The target was the flagellar protein FliJ from Verrucomicrobiota, a component of the bacterial flagellar export machinery. The site comprised two helical stretches and the loop joining them, a surface on which aliphatic and aromatic side chains lay among glutamines and charged residues.

Target sequence: MQSILRLREAAQEKALEQYGLSVRQRKAAEEHLRLKEAKIVEIEGAIRDTRSFLFDPQTQMAYSYGLIGAQADSDLAQAQVLQAKQEEQKAFNAFLEKKKEVDVFEKLRKRQVAEHFQESIKSEQKEAEDTFNARRK

The starting design was an 83-residue helical minibinder that could not be placed on the target with confidence.

Starting sequence: SDANEAAAEIMDELYEFVRRVEAAQAEGRRIDIDAVRRQLDRFQARLERVAALDADSPHNSLGKLAAINREWNEAFIEQLRRQ

Structure prediction before any mutation:
């Protein structure tokens, strides 16, 4: 009986740990995305600062590849955030399932304890009645 | 990501075309400026179509690239005319 509760509580604790890891992974993915978006803004700023140089093919090519690359990096980072959010939701749902299992077991345990107490009270009442009846006699 | 790859291909082709025009100029050959403009316009139209497919991107980087490239194309044509 106690070992079954410990197994269910251990499963719940493991699920909570996995959920915590998934939250950290999602936050790391979001920070990575922020860094990639900052690079886009940086390149756009550089273009504004050097616009008088747009006649130079080599400079034009550098900015062009830079923007294309930075957007590609941002697109990939956005996909990684989506994936991390999906894994976080999955881990959270798994935790909720384990928590429900523990909660059900706790409710059953409380019912059994309450039933035992009522039986104990009835046994004490019957014993008192038996003692009273024997005295008459 | 498909739009980014398509844009990179267009820019590669454009750069190779520009290098050929510059090489012809360096060799002293006469440049048909109207033909160059027509080819740059074709590259620009392709780039704008790709950028339009990516318009939902938060930064609109391909749209901004297309606008910059249009300005560059005009500057390049003006440079050729001065020669």
């Amino acid at each position: 009986m106690q070992s079954i509760l410990r197994l269910r509580e251990a499963a719940q604790e493991k699920a909570l740990e996995q959920y915590g890891l998934s939250v950290r992974q999602r936050k790391a993915a979001e920070e990575h995305l922020r860094l990639k978006e900052a690079k886009i803004v940086e390149i756009e700023g550089a273009i504004r600062d050097t616009r008088s140089f747009l006649f130079d093919p080599q400079t034009q090519m550098a900015y062009s590849y830079g923007l294309i690359g930075a957007q590609a990096d941002s697109d990939l980072a956005q996909a990684q955030v989506l994936q991390a959010k999906q894994e976080e939701q999955k881990a959270f749902n798994a935790f909720l399932e384990k928590k429900k299992e523990v909660d059900v077991f706790e409710k059953l345990r409380k019912r059994q304890v309450a039933e035992h107490f009522q039986e104990s009270i009835k046994s004490e009442q019957k014993e008192a009645e038996d003692t009273f009846n024997a005295r008459r006699k | 990501s498909d739009a980014n790859e398509a844009a990179a291909e267009i820019m590669d082709e454009l750069y190779e075309f520009v290098r050929r025009v510059e090489a012809a100029q360096a060799e002293g050959r006469r440049i048909d400026i109207d033909a160059v403009r027509r080819q740059l316009d074709r590259f620009q139209a392709r780039l704008e179509r790709v950028a339009a497919l990516d318009a939902d991107s938060p930064h609109n980087s391909l749209g901004k690239l297309a606008a910059i490239n249009r300005e560059w194309n005009e500057a390049f044509i003006e440079q050729l005319r001065r020669q």

All structures were computed rather than measured, and every statement about binding is likewise a prediction drawn from a modeled interface. Each variant was made by substitution in the running best binder and compared with it.

## Variant 1: Ser61→Ala

Ser61→Ala, in helix 3, was predicted to be beneficial and gave the new running best. The binder now adopted a defined pose, with Ala61 resting against target Leu67 and Gln71 and its backbone hydrogen bonded to that glutamine. Alanine is less polar than serine and more favorable in a helix, and either property may have helped seat this segment.

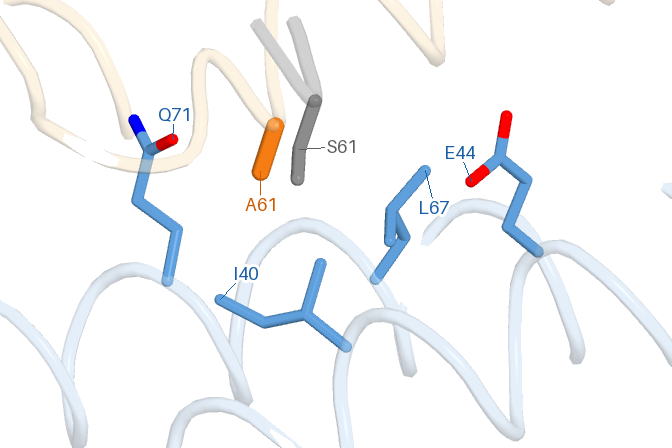
Ser61→Ala is shown with the old side chain in gray, the new one in orange, and target Ile40, Glu44, Leu67 and Gln71 in blue. Here and below, any dashes link polar atoms that lie close in one sampled model; only those that persist from model to model count as bonds in the text.

## Variant 2: Asp54→Asn

With Asp54→Asn in helix 2, the design was expected to be a much stronger binder, and the substitution was carried forward. Asp54 had hydrogen bonded to target Gln71 but lay close to the negative charge of target Asp75, whereas Asn54 only grazed both. Relief of charge repulsion was the likely benefit. Contacts also shifted elsewhere, with binder Met11, Tyr15 and Leu62 gaining packing against target Ser64, Pro57 and Ile68, respectively.

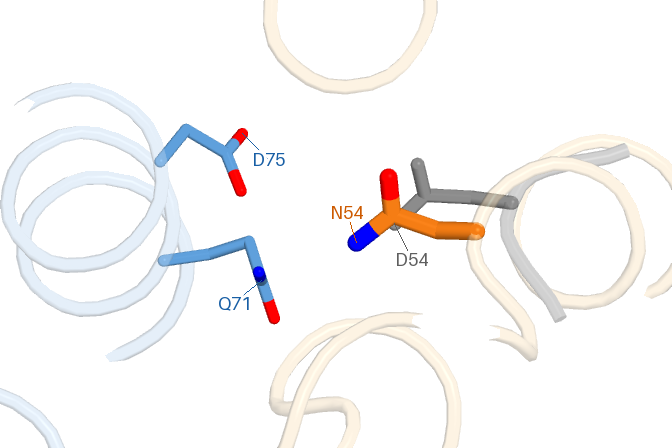
Asp54→Asn is shown beside target Gln71 and Asp75.

## Variant 3: Leu65→Thr

Leu65→Thr, in helix 3, was predicted to be strongly deleterious and was discarded. Leucine had lain against target Ser64, Leu67 and Ile68, and threonine no longer reached Leu67. Among other rearrangements, binder Lys64 lost contact with target Ile40. A shorter, polar, β-branched side chain probably filled this largely hydrophobic patch poorly.

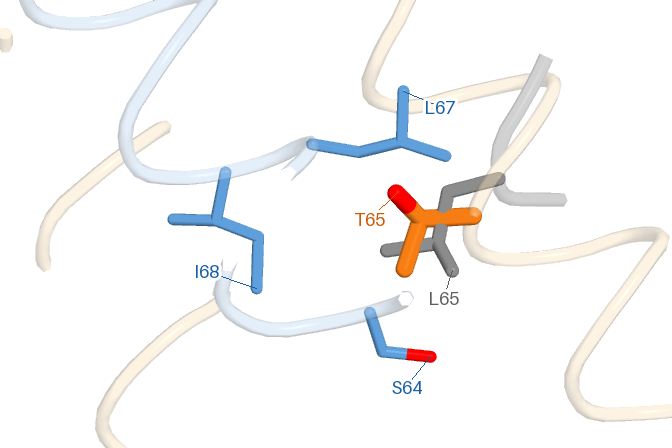
Leu65→Thr is shown with target Ser64, Leu67 and Ile68.

## Variant 4: Asn4→Trp/Glu71→Asp

The Asn4→Trp/Glu71→Asp variant was expected to be a much weaker binder and was not kept. In the running best, Asn4 of helix 1 touched target Gln71 and Ala72 and hydrogen bonded to Asp75, while Glu71 of helix 3 formed a salt bridge with target Arg51. The variant could not be positioned reliably. The bulky tryptophan may have crowded the target helix, or the shorter aspartate may have disturbed helix 3, but the two effects could not be separated.

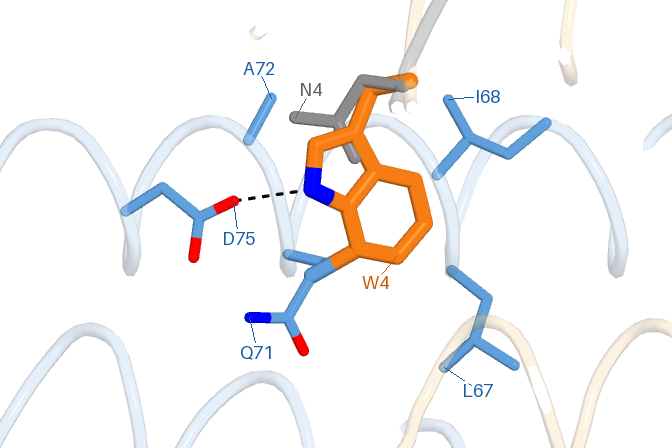
Asn4→Trp is shown with target Leu67, Ile68, Gln71, Ala72 and Asp75.

## Variant 5: Ala75→Lys

Ala75→Lys, in helix 3, was predicted to be neutral, leaving the running best unchanged. Alanine had made no consistent target contact, whereas lysine hydrogen bonded to the backbone of target Ser52 in the loop. The cost of ordering and desolvating a flexible, charged side chain may have offset that bond.

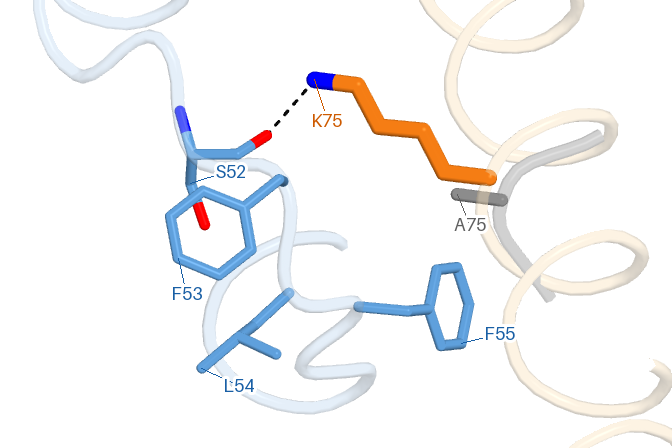
Ala75→Lys is shown beside target Ser52, Phe53, Leu54 and Phe55.

## Variant 6: Ala3→Leu

Ala3→Leu, near the start of helix 1, was predicted to be beneficial and joined the running best. Neither residue was in sustained contact with the target, so the contacts did not explain the gain. An indirect effect on the binder's own packing was possible.

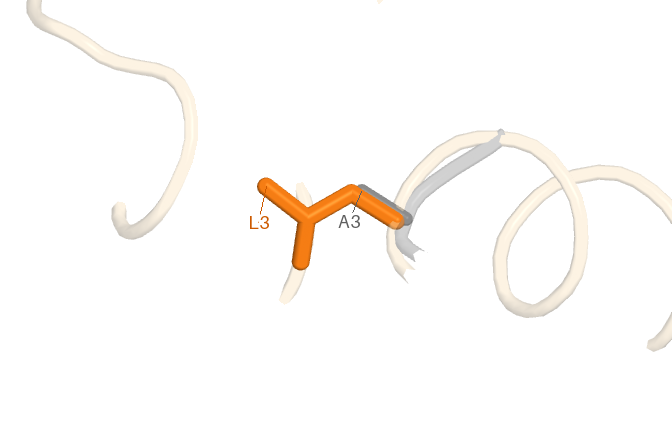
Ala3→Leu is shown with no target residue close enough to be drawn.

## Variant 7: Tyr15→Phe/Ala61→Pro

Combining Tyr15→Phe/Ala61→Pro was expected to give a much weaker binder, and both substitutions were dropped. In helix 1, Tyr15 had contacted target Pro57 and Met61, whereas Phe15 contacted Gln60 and Met61. Binder Pro61 stayed against target Ile40 and Gln71 but lacked alanine's contact with Leu67 and its backbone hydrogen bond to Gln71. Proline has no amide hydrogen to donate, which offered a plausible explanation, although neither substitution was tested alone.

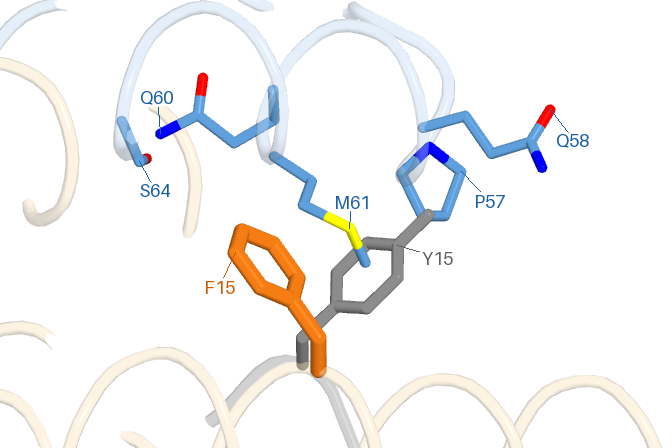
Tyr15→Phe is shown with target Pro57, Gln58, Gln60, Met61 and Ser64.

## Variant 8: Arg30→Pro

The prediction for Arg30→Pro was neutral, and it was not retained. This loop position had no persistent target contact in either form, although binder Met11 gained one with target Met61. A loop outside the interface could presumably accommodate proline's restricted backbone.

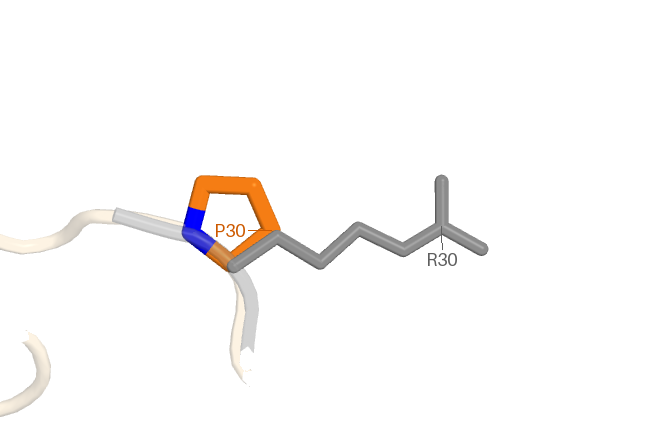
Arg30→Pro is shown without target residues, none being near enough to draw.

## Variant 9: Leu62→His

Leu62→His, in helix 3, was expected to leave binding about the same, so the running best stood. Leucine had touched target Ile68 and Gln71, and histidine kept only Gln71, against which binder Asn4 also stopped packing. The hydrophobic contact from position 62 thus appeared dispensable.

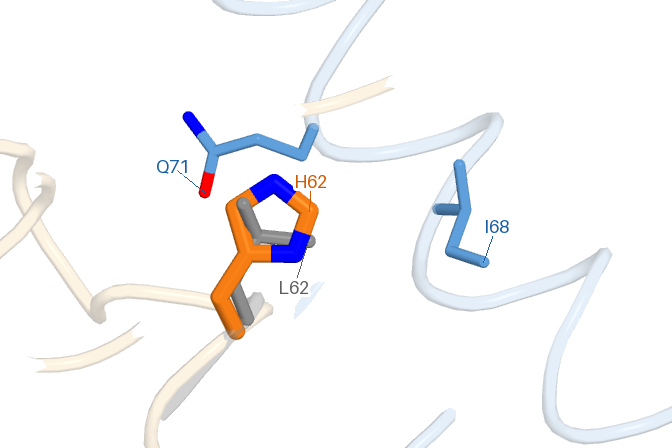
Leu62→His is shown beside target Ile68 and Gln71.

## Variant 10: Pro58→Leu

In the loop before helix 3, Pro58→Leu was predicted to be neutral and was not adopted. Both side chains lay against target Glu37. Farther away, binder Glu22 and Trp72 gained contact with target Pro57, while binder Val18 and Phe76 lost target Phe55 and Trp72 lost target Tyr63. These exchanges may have roughly balanced, and proline's rigidity did not seem essential.

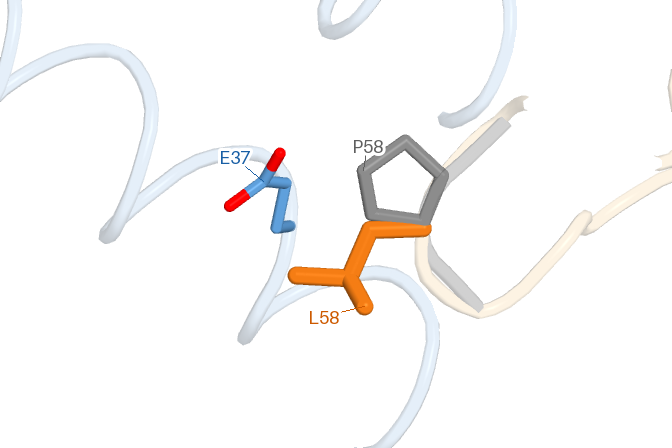
Pro58→Leu is shown next to target Glu37.

## Variant 11: Trp72→Phe

A weaker binder was expected from Trp72→Phe, in helix 3, and it was set aside. Tryptophan had contacted target Phe55, Gln60 and Tyr63, while phenylalanine contacted Phe55, Pro57 and Gln60. Binder Val18, Pro58 and His59 also lost packing against target Phe55, Glu37 and Val41, respectively. Because the Tyr63 contact had disappeared without penalty in variant 10, the larger indole ring may have mattered more for how the whole binder sat than for that one interaction.

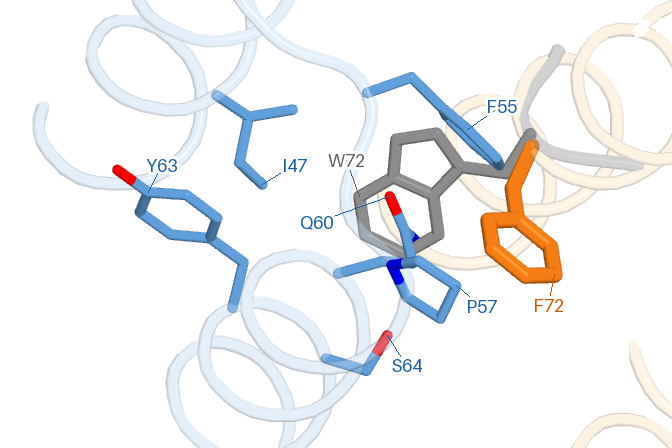
Trp72→Phe is shown with target residues including Phe55, Pro57, Gln60 and Tyr63.

## Variant 12: Met11→Asn

Met11→Asn, in helix 1, was predicted to be neutral and was not carried forward. Methionine had rested on target Ser64, and asparagine met the neighboring Tyr65 instead. A long hydrophobic side chain was apparently unnecessary beside these hydroxyl-bearing residues.

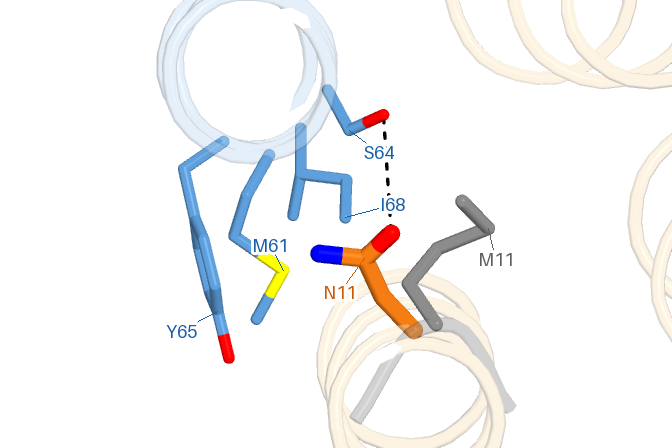
Met11→Asn is shown with target Met61, Ser64, Tyr65 and Ile68.

## Variant 13: Ile68→Asn/Gln79→Asn

The helix 3 pair Ile68→Asn/Gln79→Asn was expected to bind about as well as the running best, which it did not replace. Binder Asn68 preserved isoleucine's contact with target Ile47 and added a hydrogen bond to target Gln60. The shorter Asn79 lost glutamine's bond to the backbone of target Phe55, and binder Glu71 lost a salt bridge with target Arg48. Gains and losses may have canceled, or each may have mattered little.

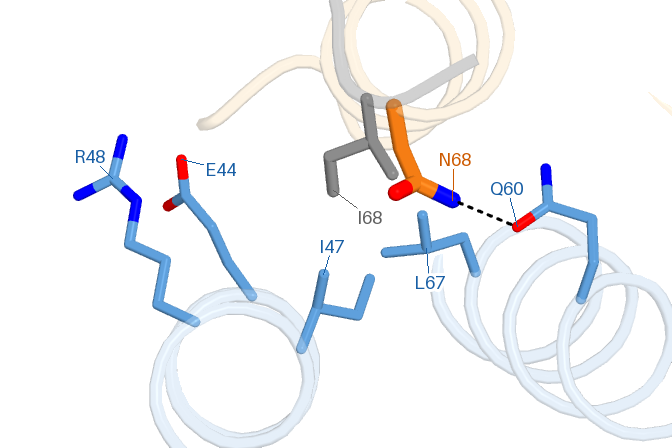
Ile68→Asn is shown with target Glu44, Ile47, Arg48, Gln60 and Leu67.

## Variant 14: Glu22→Leu

Glu22→Leu, in helix 1, was predicted to be neutral and was not kept. Glutamate had only brushed target Phe55 and Pro57, and leucine made similarly marginal contact with Pro57. The position probably lay too near the rim for added hydrophobicity to help.

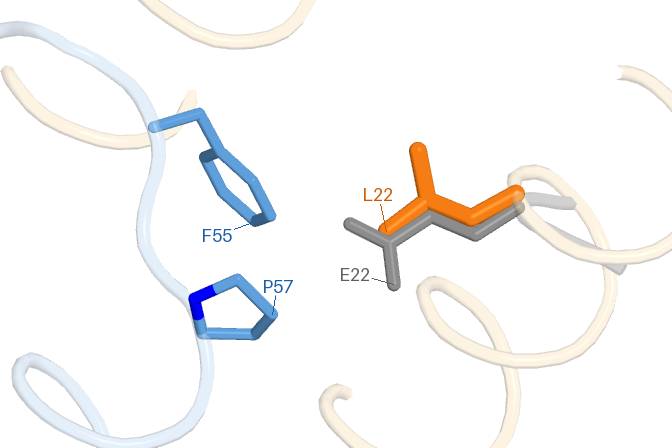
Glu22→Leu is shown near target Phe55 and Pro57.

## Variant 15: Phe76→Asn

No appreciable change in binding was predicted for Phe76→Asn, in helix 3, and the running best was retained. The ring had packed against target Phe55, whereas asparagine only skimmed Leu54, Phe55 and Gln60. Binder Val18 also lost target Phe55, while binder Tyr15 gained target Gln60. The aromatic pairing seemed to contribute little, or to be readily compensated.

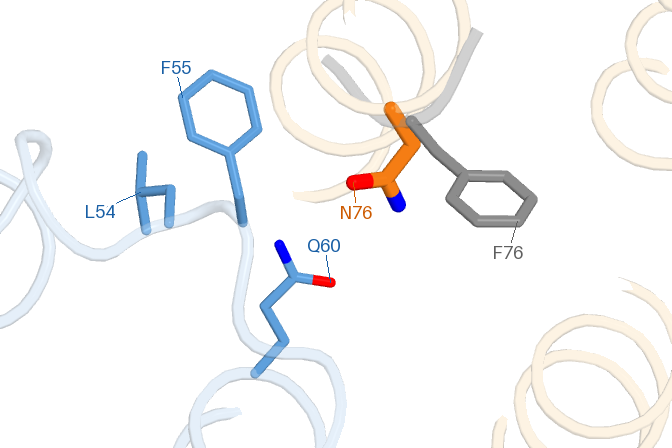
Phe76→Asn is shown with target Leu54, Phe55 and Gln60.

## Variant 16: Glu22→Arg

The charge reversal Glu22→Arg was predicted to be neutral and was not adopted. Where glutamate had scarcely reached the target loop, arginine hydrogen bonded to the Phe55 backbone and lay against Pro57. Binder Tyr15 moved off target Pro57 and formed hydrogen bonds with target Ser64 and the Gln60 backbone. Similar outcomes for acidic, hydrophobic and basic residues suggested that position 22 was permissive.

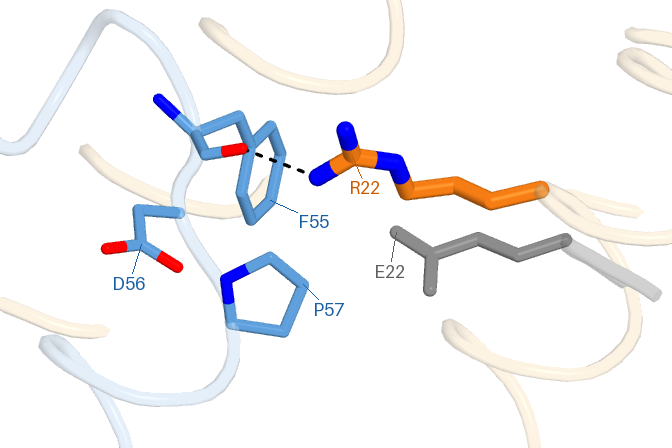
Glu22→Arg is shown beside target Phe55, Asp56 and Pro57.

## Variant 17: Tyr15→Arg/Trp72→Phe

Tyr15→Arg/Trp72→Phe was predicted to be deleterious and was discarded. Arg15 kept tyrosine's contact with target Met61 but exchanged Pro57 for Tyr65. Phe72 retained target Phe55 and Gln60, lost Tyr63, and added Pro57 and Met61. Since Trp72→Phe alone had also been predicted to weaken binding, it could have accounted for the result, and arginine offered no evident rescue.

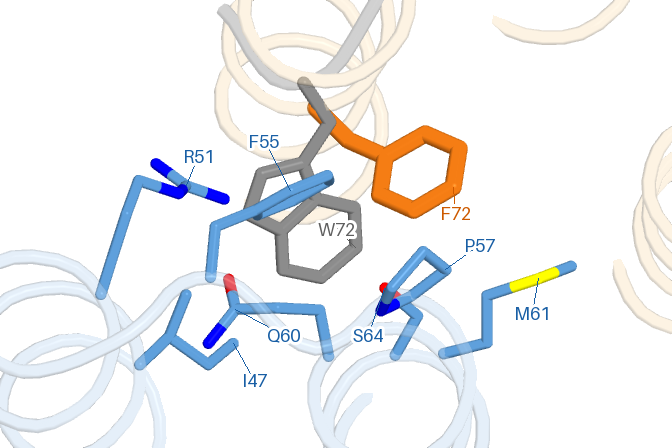
Trp72→Phe is shown with target residues including Phe55, Pro57, Gln60 and Met61.

## Variant 18: His59→Gly/Glu71→Leu

The His59→Gly/Glu71→Leu variant was expected to be a stronger binder and became the running best. His59, in the loop before helix 3, had packed against target Glu37, Ile40 and Val41, whereas glycine made only glancing contacts, and the adjacent binder Pro58 now reached target Leu33. Binder Leu71 gave up glutamate's salt bridge with target Arg48 but remained against target Phe53. Glycine may have let the loop settle differently, and leucine may have better suited the aromatic ring, but neither could be credited separately.

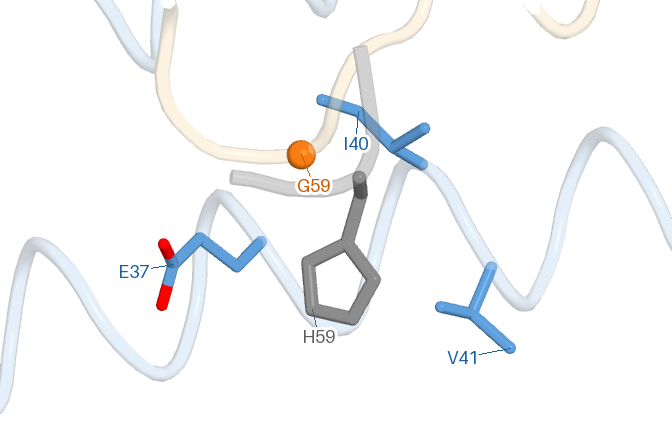
His59→Gly is shown with target Glu37, Ile40 and Val41.

## The resulting design

Variant 18 was the best design overall and carried Ala3→Leu/Asp54→Asn/His59→Gly/Ser61→Ala/Glu71→Leu. It had a confidently modeled interface and was expected to be a much stronger binder than the starting design.

Final sequence: SDLNEAAAEIMDELYEFVRRVEAAQAEGRRIDIDAVRRQLDRFQARLERVAALNADSPGNALGKLAAINRLWNEAFIEQLRRQ

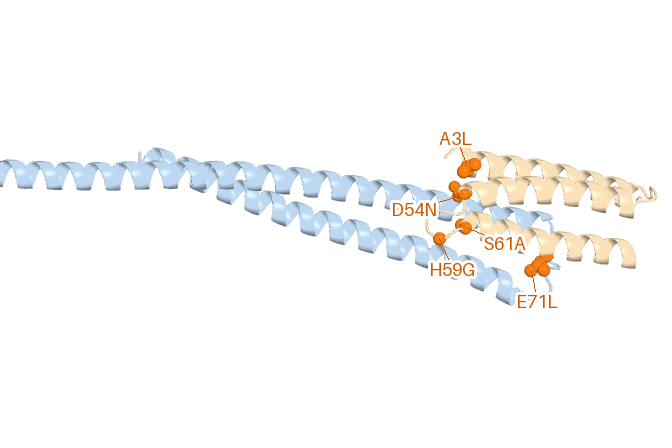
The final complex is shown with the target in pale blue, the binder in pale orange, and side chains that differ from the start as orange spheres.

## What the predictions favored

The predictions favored a nonpolar face on binder helix 3. Ala61 fitted against target Ile40, Leu67 and Gln71 and bonded to Gln71 through its backbone, Leu65 covered target Ser64, Leu67 and Ile68, and the large ring of Trp72 met target Phe55, Pro57 and Gln60. Single substitutions supported alanine over serine, leucine over threonine and tryptophan over phenylalanine at these positions. On helix 1, Asn4 bonded to target Asp75 and Tyr15 lay against target Pro57, Gln58 and Met61, although both were changed only in pairs. Binder Lys64 formed a salt bridge with target Glu44, but its importance was untested.

Around this core, the predictions favored an uncharged residue at binder position 54 near target Asp75, Gly59 together with Leu71, and, for unexplained reasons, Leu3. Binder positions 11, 22, 30, 58, 62, 75 and 76 tolerated the substitutions tried, as did 68 and 79 jointly, and new hydrogen bonds from Lys75 or Arg22 to the target loop brought no predicted gain. The features to avoid in the binder were a negative charge at 54, a short polar side chain at 65, a smaller ring at 72, and the combinations Asn4→Trp/Glu71→Asp and Tyr15→Phe/Ala61→Pro.